# Shaping a minibinder for ribosomal protein mL53

Our starting design is a helical minibinder of 76 residues with no reliably predicted way of sitting on its target, large ribosomal subunit protein mL53 from Clupeocephala.

Target: MAASRGAVVLKTVKKIIVQFCPFESNVRSTREFLIVVGSEKARATNMNCEVITEVKHDRSEPTIDITFLDGERLLMKGSKLTTQELLSALQTRCSAKDPQAKAGDKK

Starting design: DEEKEKIEKIKIVIEEFKKFLEDYEKNGIPEKKKELYEEAKYFVYFFEEEVENGLLSLFLMEIYVKHLLKLFKELQ

A model of the two together, with the target as the first chain:
Amino acid sequence: MAASRGAVVLKTVKKIIVQFCPFESNVRSTREFLIVVGSEKARATNMNCEVITEVKHDRSEPTIDITFLDGERLLMKGSKLTTQELLSALQTRCSAKDPQAKAGDKK
Amino acid sequence: DEEKEKIEKIKIVIEEFKKFLEDYEKNGIPEKKKELYEEAKYFVYFFEEEVENGLLSLFLMEIYVKHLLKLFKELQ
Repeated sequence: MAASRGAVVLKTVKKIIVQFCPFESNVRSTREFLIVVGSEKARATNMNCEVITEVKHDRSEPTIDITFLDGERLLMKGSKLTTQELLSALQTRCSAKDPQAKAGDKK
Repeated sequence: DEEKEKIEKIKIVIEEFKKFLEDYEKNGIPEKKKELYEEAKYFVYFFEEEVENGLLSLFLMEIYVKHLLKLFKELQ
């Protein structure tokens, strides 16, 4: 029950690619998203999900590129989205793809 | 204590990378590598500053160490 607040379930996710330039002020939510999806708890939900990080130097906007097991792609530009908005977008798609979804809403 | 030990090792990696860059410059920076060298130099001092000011979680520090290793390889 308590795990629903801090856990993201990656069961339906194949790959997450996070790119950001650490010198820019607009990367906080992307870095926080990365910490959540790269955490031991999140990784334990799907040990086959690749979480790939690319640190950029070109002042490009932070991006989060997610490929789901069913082939769907989700691309988020983190410069204007909060951490919760980023996580909610992921969780909503994961829940839609898994009838027994564990991400945040289930009792 | 375990976290402190990891941070101390990361600080050592930062110092070793700074020494690598000093030697790299002394030996002559290849024209094709000048932009990469400047990026690496800026990044390692940025990383050092964030570590010294307590601005990074250990998780992010480990990601940045991996990036330093990638830069080391690319400068070879």

Every structure and every change in binding here is computed, not measured. Each mutant is built on and compared with the baseline, the best design so far. Residues belong to the binder unless marked as the target's.

## L55→G + L60→E

What's the binding verdict on L55→G + L60→E?

Prediction: Indifferent, with no real change. In helix 3, E60 forms a salt bridge with target R31 and rests against target I35, while loop residue G55 only grazes target R31. These contacts bring no net gain, so we keep the starting design.

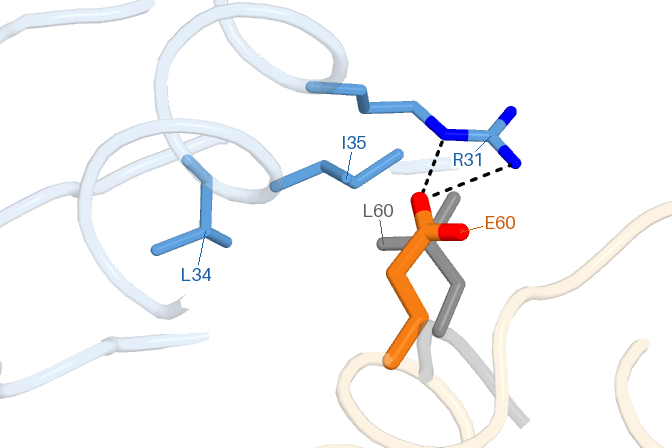
L60→E near target R31, L34 and I35, with the old side chain gray, the new one orange and target residues blue. Throughout, dashed lines are the polar contacts of just the one model drawn; the description keeps to bonds found in a majority of the models.

## E39→I + Y42→R

Would the E39→I + Y42→R mutant bind less well than the baseline?

Prediction: No, it would bind far better. Where the starting pose is uncertain, helix 2 now sets I39 against target H57 and R42 against target F23. Isoleucine's hydrocarbon and arginine's long stem plausibly suit these rings, though we cannot divide the credit. This becomes the baseline.

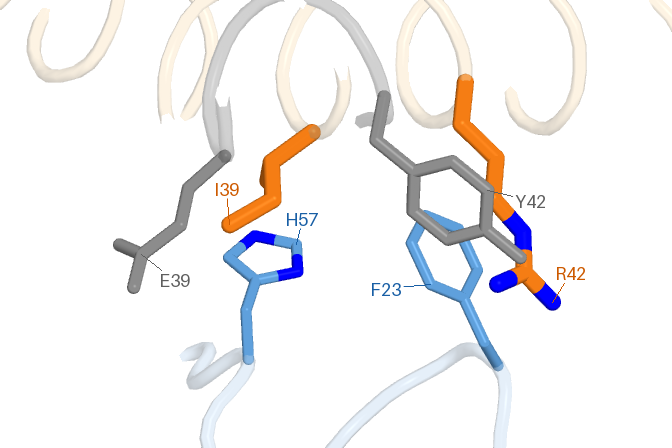
E39→I + Y42→R beside target H57 and F23.

## I39→S + F59→Y

Does I39→S + F59→Y make the binder–target association less stable?

Prediction: Yes, less stable. Position 39 still meets target H57, position 59 still meets target L34 and G38, and L60 gains target I35. The contacts leave the loss unexplained, although serine offers less nonpolar surface. The baseline stands.

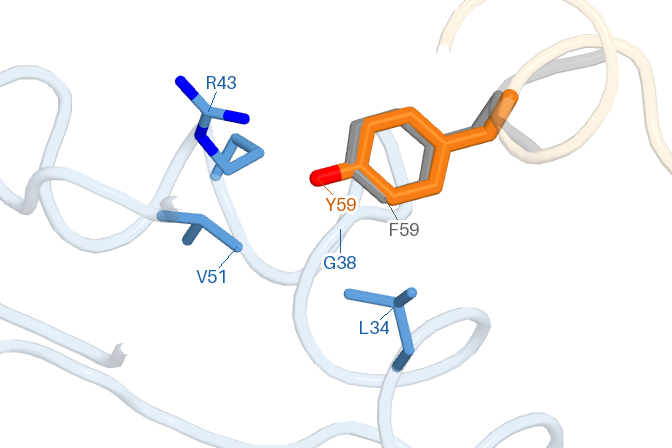
F59→Y near target L34, G38 and V51.

## F46→Y + E50→D

What's the verdict on F46→Y + E50→D?

Prediction: Unfavorable, with far weaker binding. Y46 keeps target F23 but loses target P22, and the salt bridge from position 50 to target R31 disappears. Aspartate, one carbon shorter than glutamate, may reach less comfortably. We keep neither substitution.

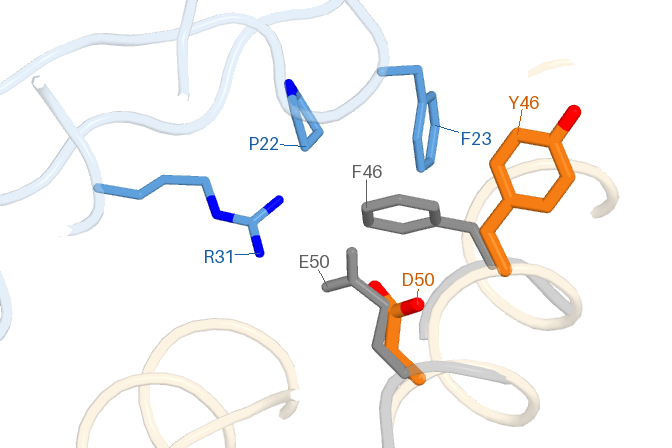
F46→Y + E50→D with target P22, F23 and R31.

## F59→Y + H67→E

Would F59→Y + H67→E bind less well than the baseline?

Prediction: Yes, far less well. Y59 adds target I35 to its neighbors. E67 retains target V55 and a hydrogen bond to target H57, but no longer nestles against that histidine, suggesting that the lost ring matters. The baseline is unchanged.

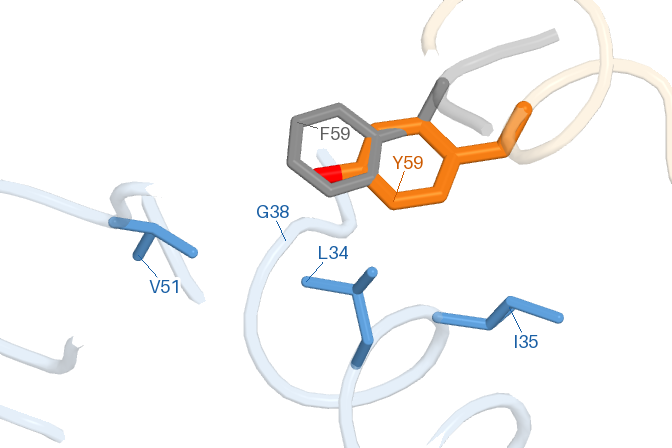
F59→Y beside target L34, I35 and G38.

## D1→S + L56→A

Does D1→S + L56→A destabilize the association?

Prediction: No, it becomes more stable. Before and after, position 1 has no lasting target contact and position 56 just brushes target R31. Elsewhere, L55 gains a backbone hydrogen bond to target R31 and L60 reaches target I35, while F43 leaves target H57. The benefit may therefore be indirect, perhaps through a resettled loop. Both substitutions carry forward.

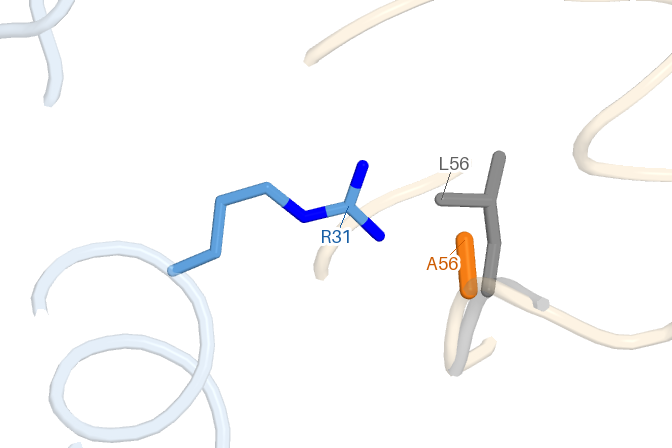
L56→A near target R31.

## F59→D + H67→F

What's the binding verdict on F59→D + H67→F?

Prediction: Unfavorable, with much weaker binding. In the baseline, F59 covers target L34 and G38, and H67 engages target V55 and H57; the mutant cannot be placed reliably. A charge on a nonpolar patch and a ring unable to hydrogen-bond could each contribute. Both are dropped.

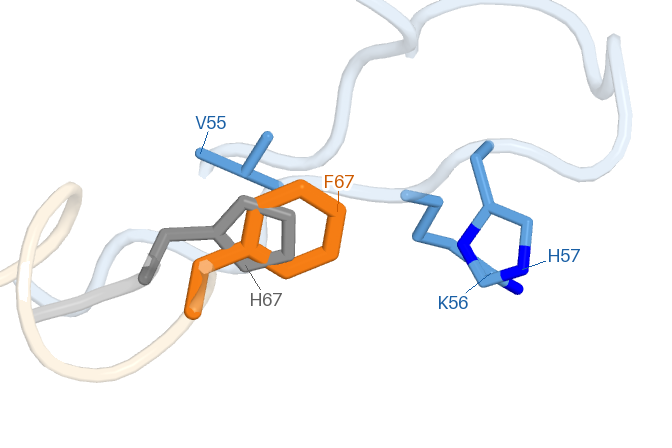
H67→F with target V55, K56 and H57.

## I39→T + F46→Y

Would I39→T + F46→Y bind less well?

Prediction: No, about as well. T39 stays against target H57, which F43 regains. Y46 preserves contact with target P22 and F23 and adds a hydrogen bond to target R31. Tyrosine is tolerable here, which casts suspicion on E50→D in the earlier pair. The baseline stays.

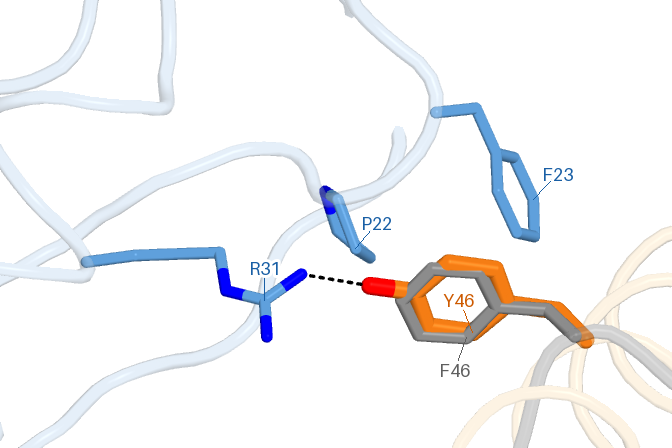
F46→Y beside target P22, F23 and R31.

## F59→Y + L60→E

Does F59→Y + L60→E make the association less stable?

Prediction: No, more stable. Y59 keeps target L34 and G38, while E60 keeps target I35 and adds a salt bridge to target R31. Y64 also hydrogen-bonds to that arginine, and F43 returns to target H57. Glutamate seems to suit this mixed site, offering a nonpolar stem and a charged tip. Each substitution has appeared before without a gain, so context appears to matter. This is our new baseline.

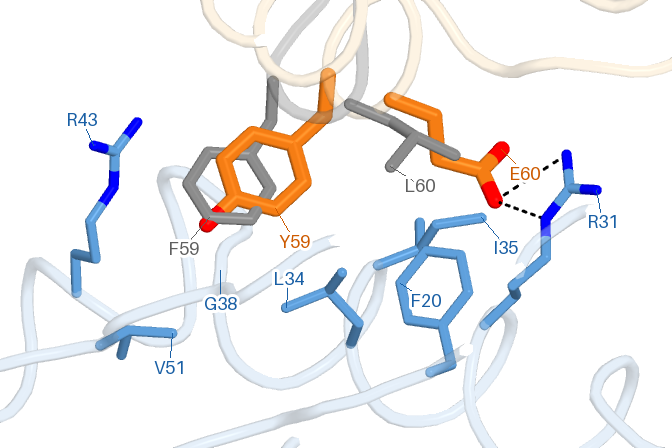
F59→Y + L60→E among target R31, L34, I35 and G38.

## F46→I + L55→W

What's the verdict on F46→I + L55→W?

Prediction: Unfavorable, with far weaker binding. I46 holds target F23 but loses target P22, and W55 gives up leucine's faint touch on target R31. R42 also loses target F23, and Y64 loses target V55. A branched chain may cover less than the flat ring at 46. Neither substitution stays.

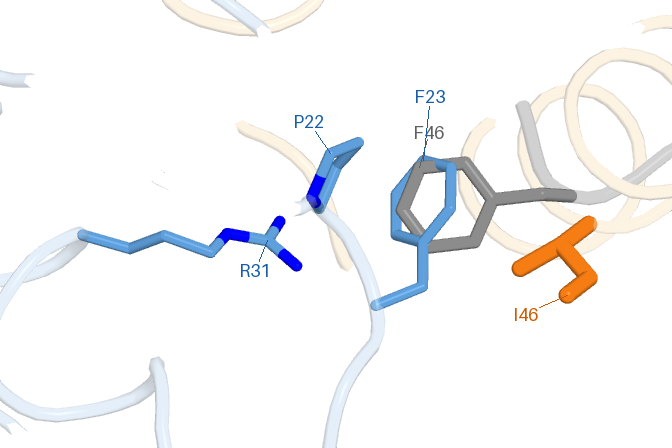
F46→I near target P22, F23 and R31.

## F43→W + Y64→Q

Would F43→W + Y64→Q bind less well than the baseline?

Prediction: Yes, much less well. F43 normally spans target P22, F23 and H57, while Y64 meets target F20 and V55 and hydrogen-bonds to target R31. The mutant has no dependable pose, perhaps from crowding at 43, lost aromatic surface at 64, or both. We discard it.

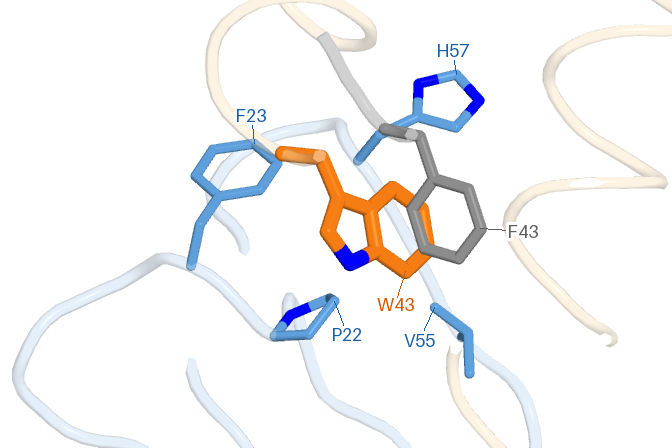
F43→W with target P22, F23, V55 and H57.

## F46→V + Y59→N

Does F46→V + Y59→N destabilize the complex?

Prediction: Yes, greatly. V46 retains target F23 without target P22, N59 lets go of target L34 and G38, and Y64 trades target V55 for target P22. Two smaller side chains probably leave nonpolar surface uncovered. The baseline holds.

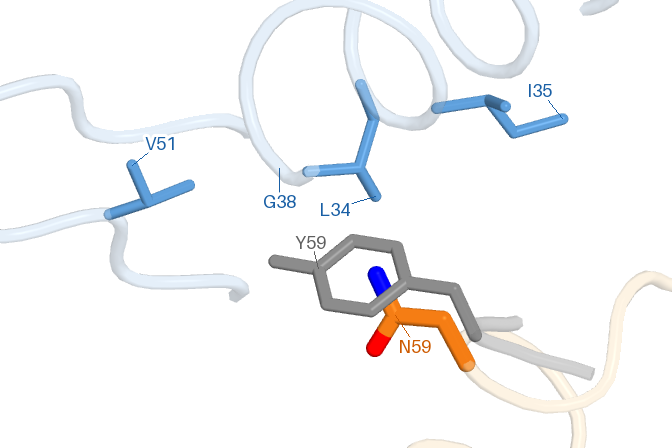
Y59→N near target L34, I35 and G38.

## F46→W + E60→D

What's the binding verdict on F46→W + E60→D?

Prediction: Unfavorable, with far weaker binding. W46 keeps target P22 and F23, adding contact with target R31 and a hydrogen bond to the backbone of target P22. D60 preserves both the salt bridge and its contact with target I35. These contacts do not explain the loss: more need not mean better. We keep neither.

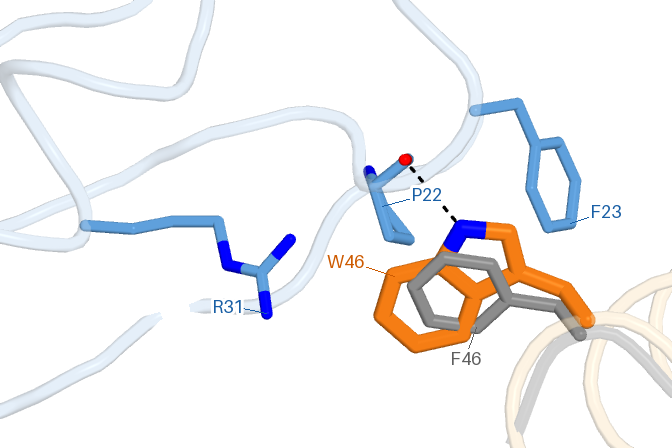
F46→W beside target P22, F23 and R31.

## R42→T + A56→S

Would R42→T + A56→S bind less well?

Prediction: Yes, far less well. T42 still touches target F23, and S56 turns a glancing contact with target R31 into a hydrogen bond. The cause is unclear, though threonine lacks arginine's reach and charge. The baseline remains.

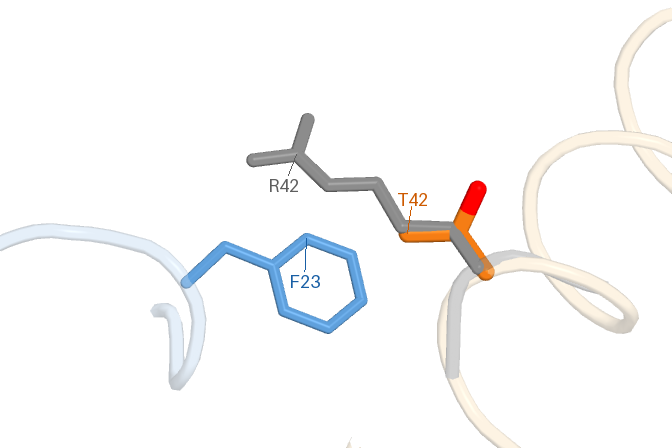
R42→T beside target F23.

## F46→T + I63→Q

Does F46→T + I63→Q make the association less stable?

Prediction: Yes, much less stable. T46 loses target P22, and Q63 keeps target T53 but loses target L34. Target F23 gains E50 and Y64 as neighbors while losing R42. Polar replacements seem ill suited to these largely nonpolar sites, and both are dropped.

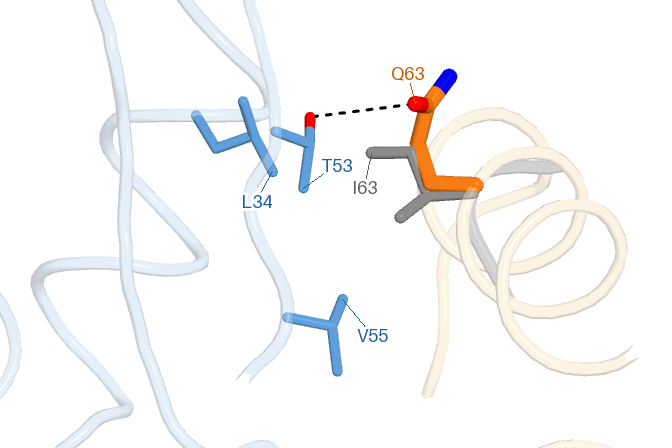
I63→Q near target L34, T53 and V55.

## E50→D + H67→N

What's the verdict on E50→D + H67→N?

Prediction: Unfavorable, with much weaker binding. This time D50 maintains the salt bridge to target R31. N67 retains target V55 and the hydrogen bond to target H57, but loses the close fit against that ring. Preserving polar links is apparently not enough. We keep the baseline.

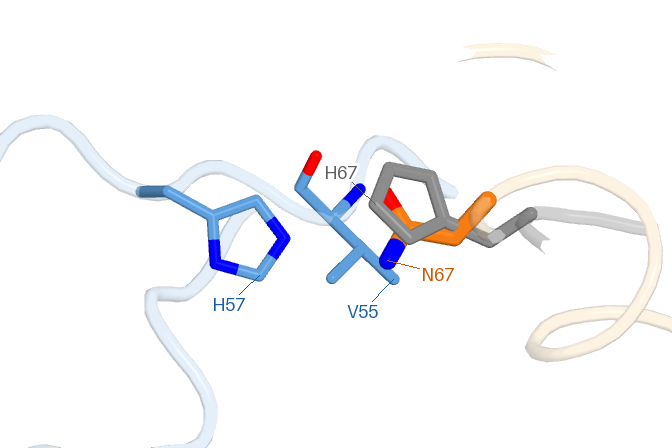
H67→N with target V55 and H57.

## S57→L + E60→F

Would S57→L + E60→F bind less well than the baseline?

Prediction: Yes, far less well. Position 57 stays against target I35. F60 spreads over target F20, R31, L34 and I35 but forfeits the salt bridge, while I63 loses target L34 and Y64 loses target F20. The new ring may displace its neighbors. Neither substitution is kept.

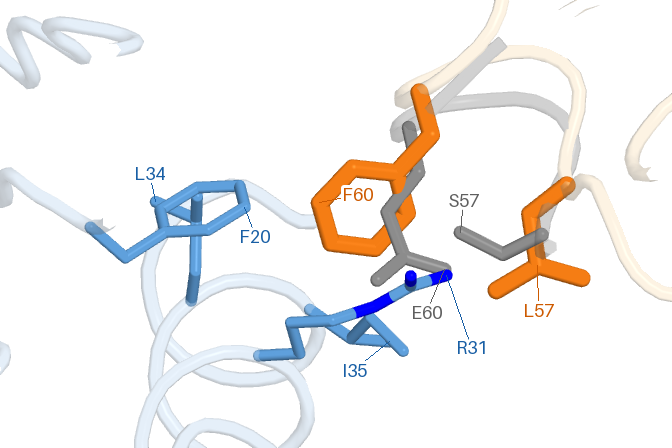
S57→L + E60→F among target F20, R31, L34 and I35.

## L55→W + E60→V

Does L55→W + E60→V destabilize the association?

Prediction: Yes, greatly. W55 gains a backbone hydrogen bond to target R31, and V60 still meets target I35. However, that arginine loses its salt bridge from position 60 and its hydrogen bond from Y64, a plausible cause. The baseline stands.

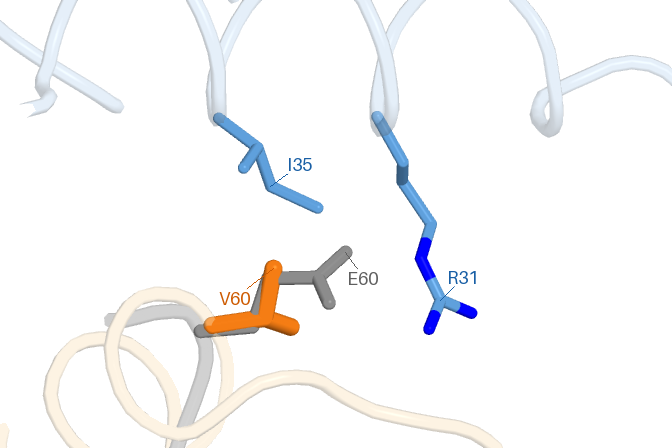
E60→V beside target R31 and I35.

## I39→S + I63→L

What's the binding verdict on I39→S + I63→L?

Prediction: Unfavorable, with far weaker binding. S39 keeps target H57, and L63 keeps target L34 and T53, so the contacts offer no explanation. Both mutants containing S39 lose ground, but neither isolates it. We drop the pair.

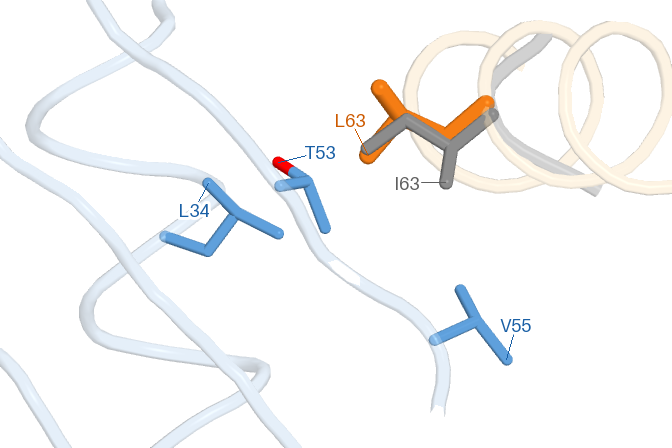
I63→L near target L34, T53 and V55.

## What does this target want?

The best design carries D1→S + E39→I + Y42→R + L56→A + F59→Y + L60→E. It has a confidently modelled interface and is predicted to bind far better than the start.

Final design: SEEKEKIEKIKIVIEEFKKFLEDYEKNGIPEKKKELYEIAKRFVYFFEEEVENGLASLYEMEIYVKHLLKLFKELQ

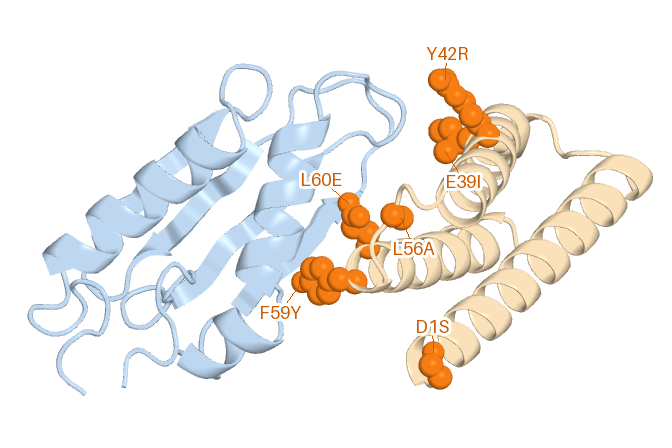
The final complex, with the target pale blue, the binder pale orange and side chains that differ from the start as orange spheres.

Because the substitutions come in pairs, preferences at single positions are inferences. Along helix 2, the predictions favor broad side-chain coverage of target P22, F23 and H57: a branched residue at 39, a long arginine at 42, and phenylalanines at 43 and 46, with tyrosine tolerable at 46.

Along helix 3, they favor an aromatic ring at 59 over target L34 and G38, isoleucine at 63 against target L34 and T53, tyrosine at 64 against target F20 and V55, and histidine at 67 for both shape and hydrogen bonding at target H57. Target R31 appears best served by glutamates at 50 and 60 and a hydrogen bond from Y64, with a small alanine nearby at 56.

The predictions discourage shortening those glutamates, making 60 nonpolar, trading interface rings or isoleucines for small or polar side chains (threonine at 39 excepted), and introducing tryptophan at 43, 46 or 55.